# Fitting an antibody Fv to a Vibrio helix-turn-helix protein

This site on a Vibrio helix-turn-helix protein mixes hydrophobic side chains with charged residues and exposed loop backbone. A binder must cover the greasy patches while leaving the neighboring polar groups either in water or paired with suitable partners. All structures and binding outcomes here come from a computational prediction, and none has been measured experimentally.

Target sequence: MTKKELHIYLMKEIMNTFSLIPKKAKQKEIAKILGISQPRVSELSRPEEFHYKFSIDKLLSLMEILNLQTSMKVLKGNSRKEVRKQIEELRGE

Starting Fv: VH: EVQLLESGGRLVQPGGSLTLSCAASGFTLDLHLMSWLRQAPGKGLEWVSGIWIINGYTYYAASVKGRFTISRDNSKNTLYLQMNSLTADDTAVYYCAKVTLLNRALVSIGYWGQGTLVTVSS VL: DIQMTQSPSTLSASVGDRVNITCRASQSISNFLAWYQQKPGKAPKFLMYKASILHTGVPSRFSGSGSGTEFTLTISSLQPDDFATYYCQHGKNAPLTFGQGTKVEIK

Co-folded model of the target and the binder:
Amino acid sequence: MTKKELHIYLMKEIMNTFSLIPKKAKQKEIAKILGISQPRVSELSRPEEFHYKFSIDKLLSLMEILNLQTSMKVLKGNSRKEVRKQIEELRGE
Amino acid sequence: EVQLLESGGRLVQPGGSLTLSCAASGFTLDLHLMSWLRQAPGKGLEWVSGIWIINGYTYYAASVKGRFTISRDNSKNTLYLQMNSLTADDTAVYYCAKVTLLNRALVSIGYWGQGTLVTVSS
Amino acid sequence: DIQMTQSPSTLSASVGDRVNITCRASQSISNFLAWYQQKPGKAPKFLMYKASILHTGVPSRFSGSGSGTEFTLTISSLQPDDFATYYCQHGKNAPLTFGQGTKVEIK
């Protein structure tokens, strides 16, 4: 998992939390919950375009607000299959 | 930290109506499904109704749909359950609970009221 | 609605015993299962979520496993404080549903 891929993954996890609510939450309400501006919510909803605008520290703070658990493993394998398997477990598979 | 206190439980006749209240220390704009649960004497837990604080969307268990109405009053920090067409099957201790998302699972972490008893009997 | 079925309904055990409680869902809930403990006259206490993740302060003798439709709560060495009724709850989506409960009694 690259740095870019990690940023995109975390941004998607944050925004996917709001998809659990029937009727899409307005970006204004999401902004209030996350404690950020509405334009920042718009950037957060477009991770492929705006991943570079959010630090890992900021993304983790937003995840904490949403009660999202963070779990990361440093992989020490000789096998590409084993490395990919452990990344999948970290993603909650 | 939110404190929840239910009130309004009493004896009512079959076919009667009753409104329960749940006082909270504050409703904040959060990802909470504020809920009513009940437990009949000697029976298990049943989730009855919930309302999403973020947008007011409501849910009802099949057993109460059409008879019960959940609502809120943000100015009074109060959750309500209006119960109509009551039957003996509705006899229970009713709990107000804060259901939250924890790692995207809906759970009730430590935010339960003490309950209020509703008895439906002639 | 997703129906949750627990077994056994009642379980007699002694302090030190290993105890297993099973919960089955009527359809897949992935791992969105929570367990609660309830003692007489009190509101339920949250134990764990996502089938196996312990809530803060829950003793390590409690563990959970399962995915899809079948789940197990295990108490590795039963303590006096553990005599209570246990409920599973699916938390995938609303409406929420609970199992009917399992009462763990002293033998």

Numbering runs sequentially along each chain and follows no antibody scheme. Binder residues are labelled VH or VL, and unlabelled residues belong to the target. Each trial modifies the incumbent, the best design so far.

At the start, CDR-H1 and CDR-H2 lie against the target between F18 and I33. CDR-H3 reaches E13, L20 and the loop from N67 to Q69, while VL Y49 hydrogen bonds to Q69.

## Trial 1

VH takes L to N at position 29, I to F at 54, L to M at 101 and R to Y at 104. The design comes out ahead in the prediction and becomes the incumbent.

VH Y104 replaces a salt bridge to E13 with hydrogen bonds to that residue's side chain and backbone, and lies against N16, T17 and L20 as well as L68. VH M101 reaches beyond L20 to T17 and I21. This broader coverage may outweigh the packing lost from VH position 29 to E29 and K32, and from VH position 54 to F18, though no substitution is tested alone. VH D30 also gains a salt bridge to K32.

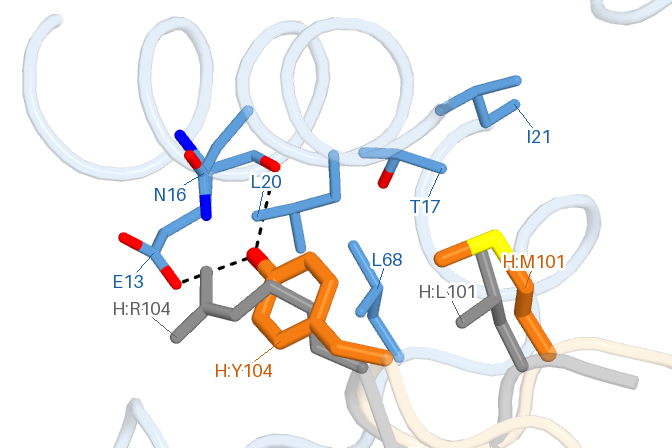
VH R to Y at 104 and L to M at 101 near E13, T17, L20 and L68, with old side chains gray, new ones orange and target residues blue. In every panel, a dashed line is a polar contact in that particular model; the text counts only contacts that most of the models share.

## Trial 2

The substitutions are D to K at VH position 30 and Y to Q at 59. The calculation favors the pair, and both are carried forward.

VH K30 gives up the salt bridge to K32, while VH Q59 rests on P22 as the tyrosine did. Packing appears between VH N29 and K32, VH L31 and I21, and VH W52 and P22. A closer fit may be worth more here than the ion pair.

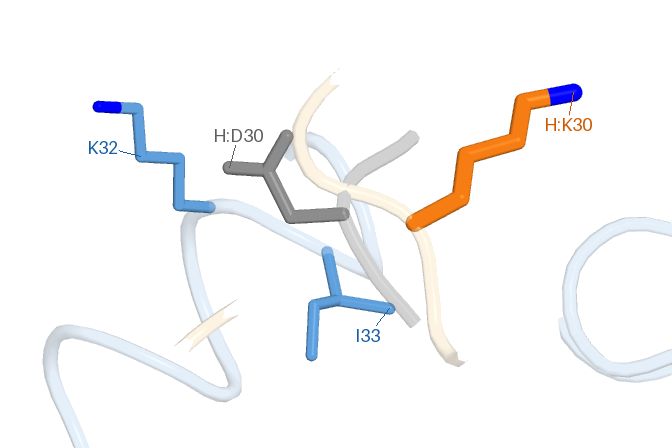
VH D to K at 30, with K32 and I33.

## Trial 3

With N to R at VH position 29 and Y to W at 57, the design falls far behind in the prediction.

VH R29 loses K32, perhaps through repulsion between positive charges. VH W57 keeps K23 but trades P22 for I21 and K24, suggesting that the larger ring sits differently. Added CDR-H3 packing along N67 to Q69 does not compensate.

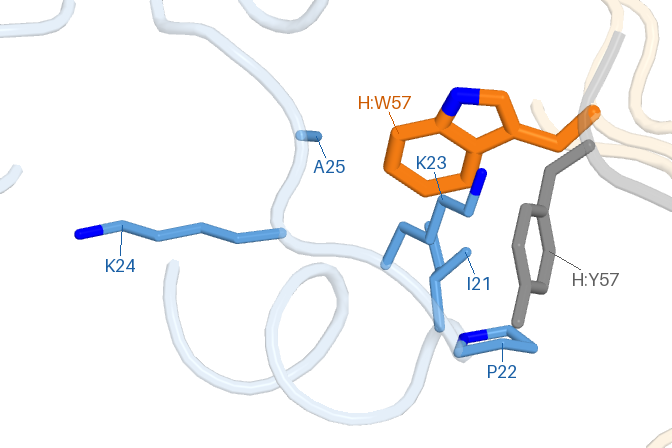
VH Y to W at 57, beside the stretch from I21 to A25.

## Trial 4

Y to E at VH position 104 is paired with Y to R at VL position 49. This design is predicted to bind much more weakly.

VH E104 hydrogen bonds to N16 and still meets L20, but it places a negative charge near E13, a likely penalty. VH M101 also loses its backbone hydrogen bond to N67, and VH L31 leaves I21. VL R49 preserves the bond to Q69.

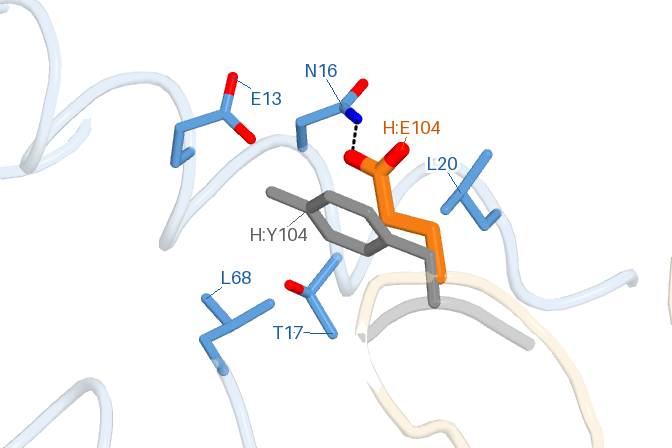
VH Y to E at 104, with E13, N16 and L20.

## Trial 5

VH receives L to Q at position 31 and Y to L at 104. The calculation strongly disfavors the result.

No reliable pose emerges, so the new contacts are unknown. Glutamine puts a polar amide where leucine met I21, and VH L104 cannot make the tyrosine's side-chain hydrogen bonds to E13. Either change could contribute.

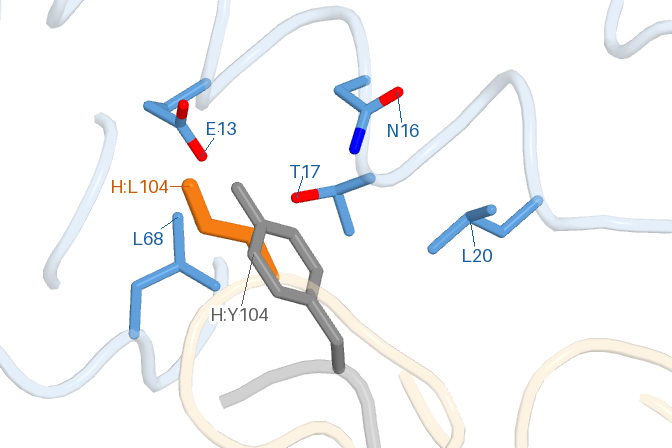
VH Y to L at 104, with E13, T17, L20 and L68.

## Trial 6

This trial combines VH Y to F at position 57, L to A at 102 and N to H at 103 with VL N to D at 31. It comes out far behind in the prediction.

VH F57 retains P22 and K23, and neither VH A102 nor VL D31 has a lasting contact. VH H103 holds on to Q69, but the backbone hydrogen bonds to N67 from VH positions 101 and 103 disappear. That disrupted pairing is a plausible cause.

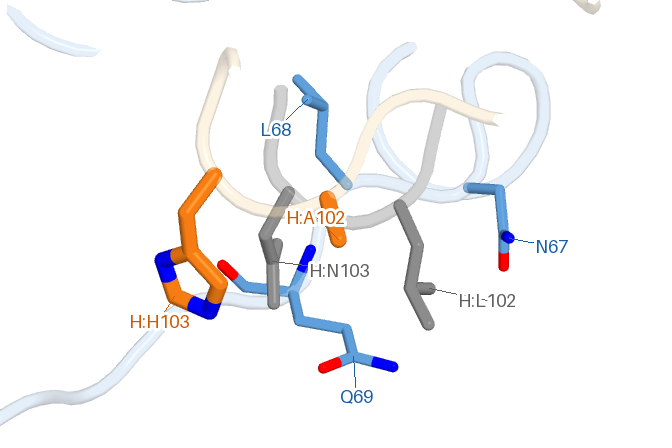
VH N to H at 103 and L to A at 102, beside N67, L68 and Q69.

## Trial 7

N to W at VH position 29 accompanies Y to L at 104. Predicted binding is much weaker.

VH L104 still packs against T17, L20 and L68 but loses N16 and the hydrogen bonds to E13. VH W29 leaves K32. The whole pose shifts, separating VH L31 from I21 and VL Y49 from Q69, so the loss is hard to assign to either site.

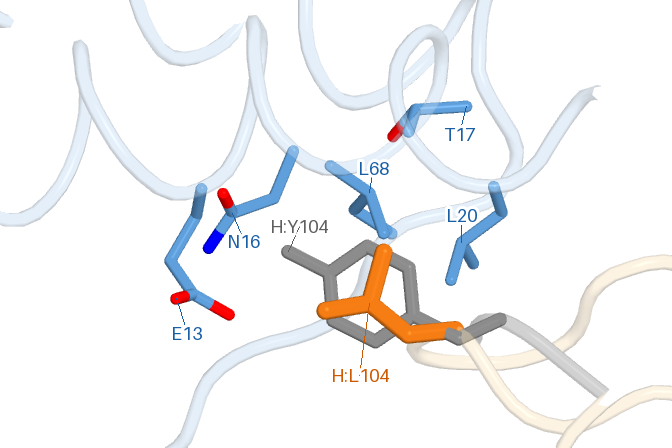
VH Y to L at 104, among E13, N16, T17, L20 and L68.

## Trial 8

VH changes from M to L at position 101 and from L to I at 102. The pair is disfavored by the calculation.

VH L101 keeps the backbone bond to N67 but no longer covers T17 and L20, and VH I102 only grazes N67. Methionine's longer, unbranched side chain probably reaches the helix more easily.

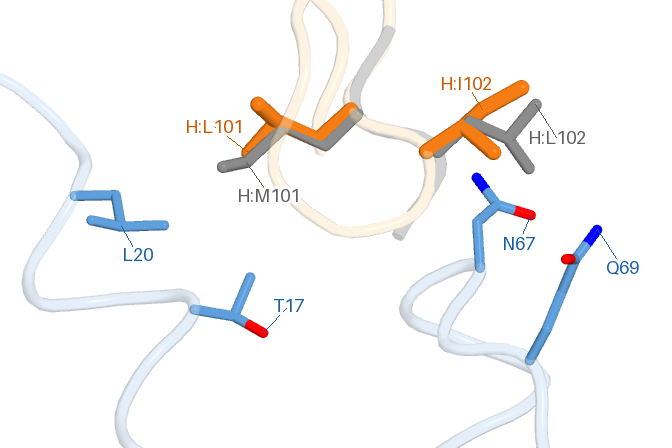
VH M to L at 101 and L to I at 102, with T17, L20, N67 and Q69.

## Trial 9

With T to S at VH position 100 and N to I at VL position 31, the design comes out behind in the prediction.

VH T100 only brushes N67, and neither new residue steadily engages the target. The neighboring VH M101 loses L20, however, so threonine's branched side chain may help hold the loop in shape.

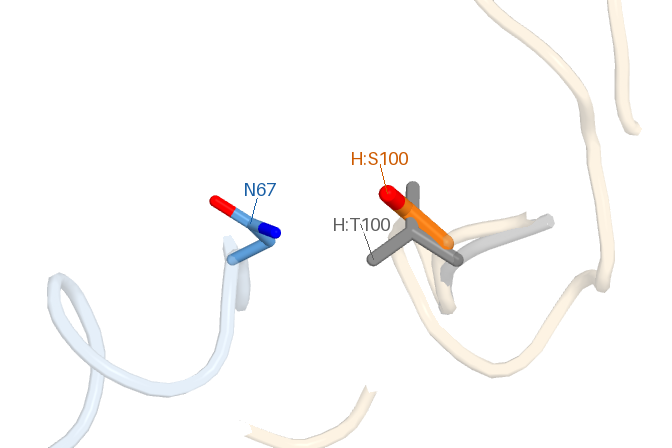
VH T to S at 100, with N67.

## Trial 10

VH takes M to P at position 101 and L to A at 102, while VL takes S to L at 30 and K to I at 50. The combination is heavily disfavored by the calculation.

The binder cannot be placed with confidence. Among the replaced residues, only VH M101 has substantial target contacts. Proline lacks its reach and its backbone NH and restricts the loop, making it the likeliest cause.

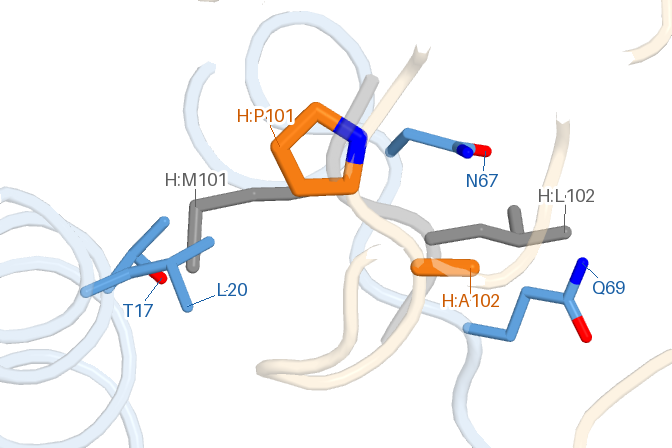
VH M to P at 101 and L to A at 102, with T17, L20, N67 and Q69.

## Trial 11

The VH substitutions are N to L at position 55 and Y to R at 57. The design is predicted to bind far more weakly.

VH L55, at a previously marginal position, now meets I21, E29 and I33. VH R57 exchanges ring packing for a salt bridge to E29 and hydrogen bonds to the backbone of P22 and K24. Meanwhile VH F54 loses I21 and A25, and VH N29 loses K32, so the new contacts may displace more useful ones.

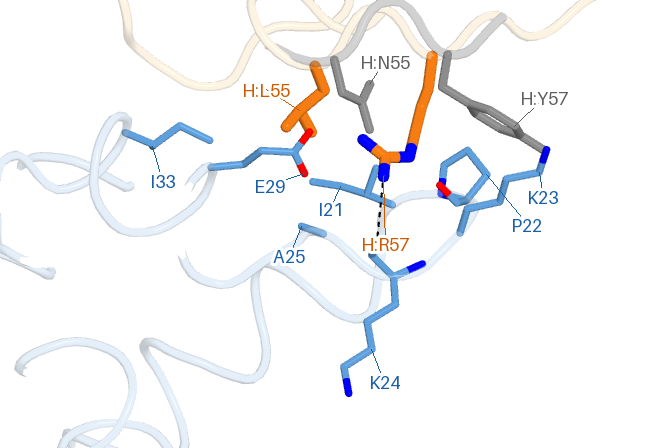
VH Y to R at 57 and N to L at 55, near I21, P22, K24, E29 and I33.

## Trial 12

VH G to D at position 56, V to A at 99 and M to L at 101 join VL N to D at 31. The prediction puts this design behind the incumbent.

Of these positions, only VH 101 steadily touches the target. Leucine again keeps the bond to N67 while giving up T17 and L20, consistent with a need for methionine's reach. VH N29 also slips off K32.

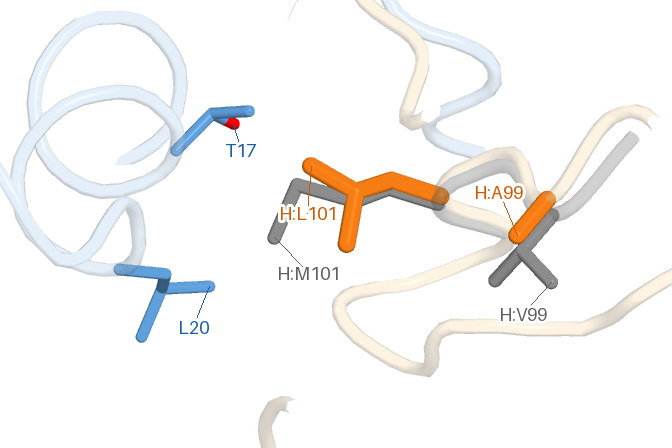
VH M to L at 101 and V to A at 99, with T17 and L20.

## Trial 13

VH receives H to Y at position 32 and I to S at 109. The design is predicted to bind more tightly and becomes the incumbent.

Neither position has a lasting target contact before or after, and the only addition is VH L102 settling against N67. An indirect effect on loop shape is possible, but the contacts do little to explain the gain.

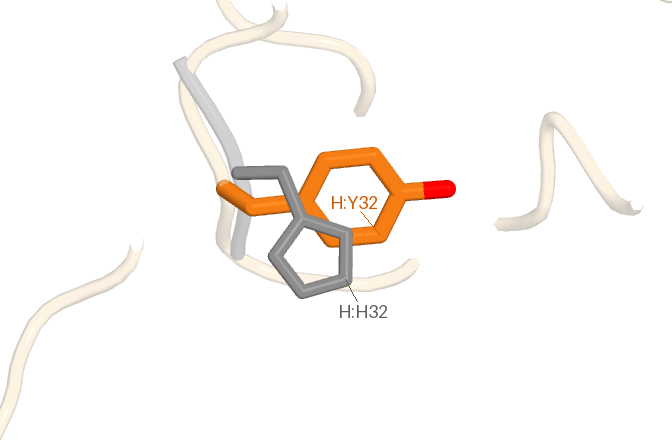
VH H to Y at 32, with no target residue close enough to draw.

## Trial 14

K to Q at VH position 30 comes with Y to N at 104. The prediction is about level, and the incumbent stays.

VH Q30 skims I33, as the lysine does. VH N104 loses E13, N16 and L68 but hydrogen bonds to T17 and keeps L20. A small, neutral polar residue can apparently stand in for the ring, at least alongside VH Q30.

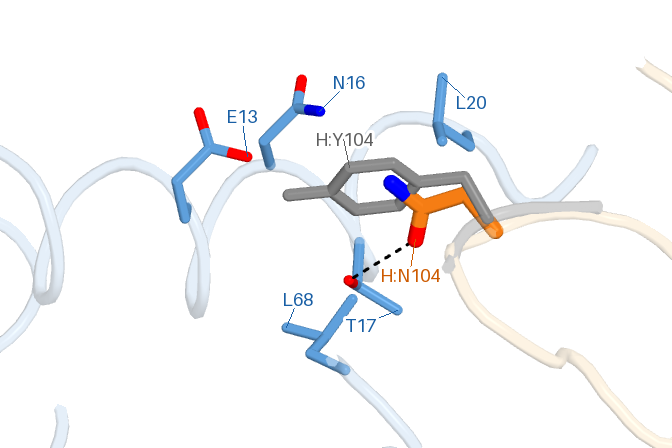
VH Y to N at 104, with E13, T17 and L20.

## Trial 15

Here VH has L to M at position 31 and Y to R at 57. The design comes out far behind in the prediction.

VH M31 adds F18 to the leucine's contacts with I21 and I33, whereas VH R57 keeps only K23. Losing the ring against P22 and bringing a positive charge near lysine may cost more than the added packing returns.

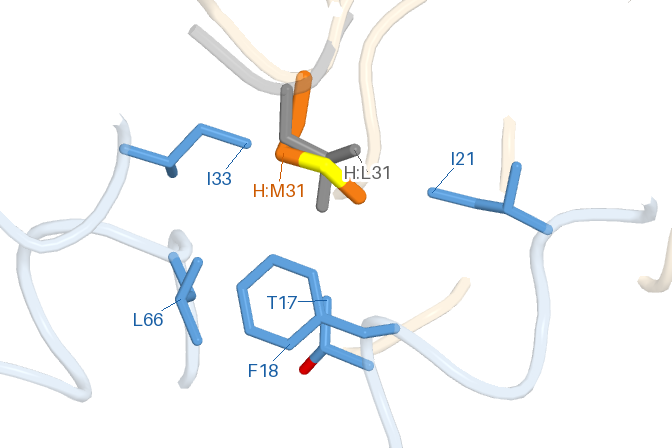
VH L to M at 31, near F18, I21 and I33.

## Trial 16

L to F at VH position 102 is combined with Y to R at 104. The calculation disfavors them.

VH F102 meets N67 just as leucine does. VH R104 restores the starting salt bridge to E13 and keeps L20, but loses N16, T17 and L68. The charge pair seems not to replace the tyrosine's wider coverage.

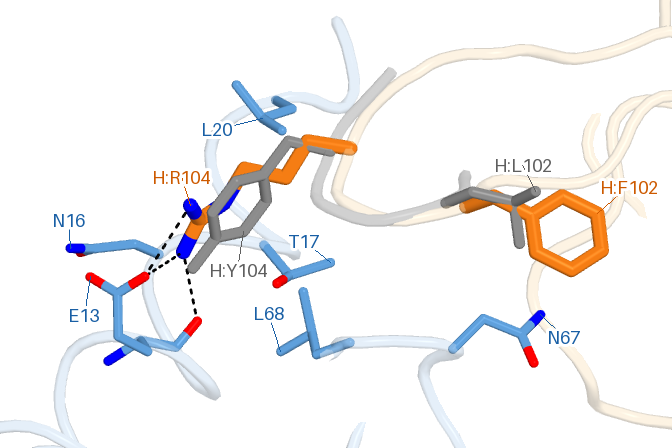
VH Y to R at 104 and L to F at 102, with E13, L20, N67 and L68.

## Trial 17

VH takes L to F at position 31, F to V at 54, Y to D at 57 and L to V at 102. Predicted binding is weaker.

VH F31 spreads over T17, F18, L20, I21 and L66. VH V54 gains F18 but drops A25 and E29, VH D57 leaves P22 while bonding to the K23 backbone, and VH V102 loosens from N67. VH N103 loses its backbone pairing with N67, and VH Y104 loses L20. Extra bulk in CDR-H1 may therefore come at the expense of CDR-H3.

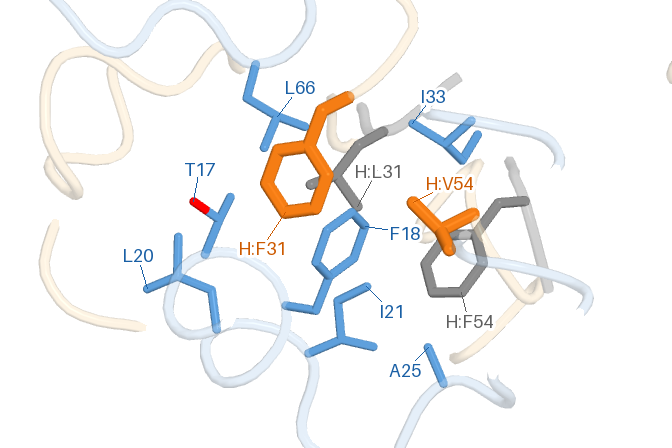
VH L to F at 31 and F to V at 54, near F18, L20, I21, A25 and I33.

## Trial 18

The VH substitutions are L to N at position 31, F to Y at 54, Y to W at 57 and Y to F at 104. The calculation strongly disfavors this design.

There is no dependable pose to interpret. Added polarity near I21 and I33, a larger ring at P22 and removal of the hydroxyl facing E13 are all possible causes.

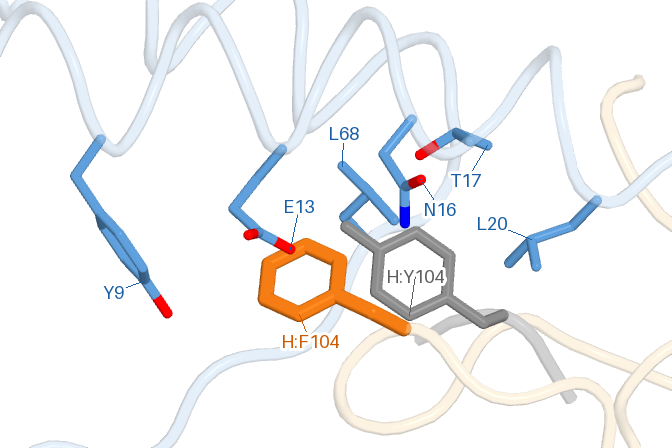
VH Y to F at 104, with Y9, E13, N16, T17, L20 and L68.

## The final design

The best design is the incumbent from trial 13, which comes out far ahead of the start in the prediction. It carries VH N29, K30, Y32, F54, Q59, M101, Y104 and S109, with VL unchanged. Its modelled interface is moderately confident.

Final Fv: VH: EVQLLESGGRLVQPGGSLTLSCAASGFTNKLYLMSWLRQAPGKGLEWVSGIWIFNGYTQYAASVKGRFTISRDNSKNTLYLQMNSLTADDTAVYYCAKVTMLNYALVSSGYWGQGTLVTVSS VL: DIQMTQSPSTLSASVGDRVNITCRASQSISNFLAWYQQKPGKAPKFLMYKASILHTGVPSRFSGSGSGTEFTLTISSLQPDDFATYYCQHGKNAPLTFGQGTKVEIK

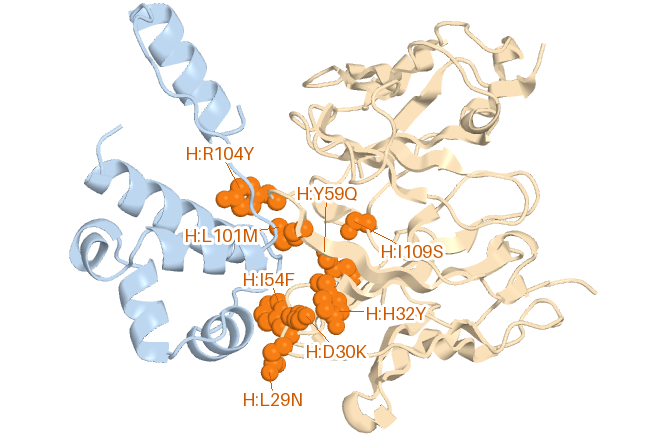
The final complex, with the target pale blue, the binder pale orange and side chains that differ from the start as orange spheres.

## What this target wants from a binder

The predictions favor an interface carried by VH, although every trial changes several residues and individual preferences remain inferences. Around I21 and I33, they favor hydrophobic side chains, supplied by VH L31 and F54. Along I21 to K23, they favor the aromatic packing of VH W52 and Y57, while glutamine suffices at VH position 59.

In CDR-H3, the calculations favor a long, flexible methionine at VH position 101 to cover T17 and L20, and a loop shape that lets the backbones of VH M101 and N103 bond to N67. At VH position 104, they prefer a neutral side chain that both hydrogen bonds to the helix and touches L20. Tyrosine does this, and asparagine is a possible alternative.

The disfavored designs suggest avoiding polar residues at VH position 31, bulky ones at VH 29, replacement of VH Y57, leucine or proline at VH 101, and glutamate or leucine at VH 104. Extra salt bridges or packing bring no predicted benefit in these trials when they displace VH F54 from I21 or break the backbone pairing with N67.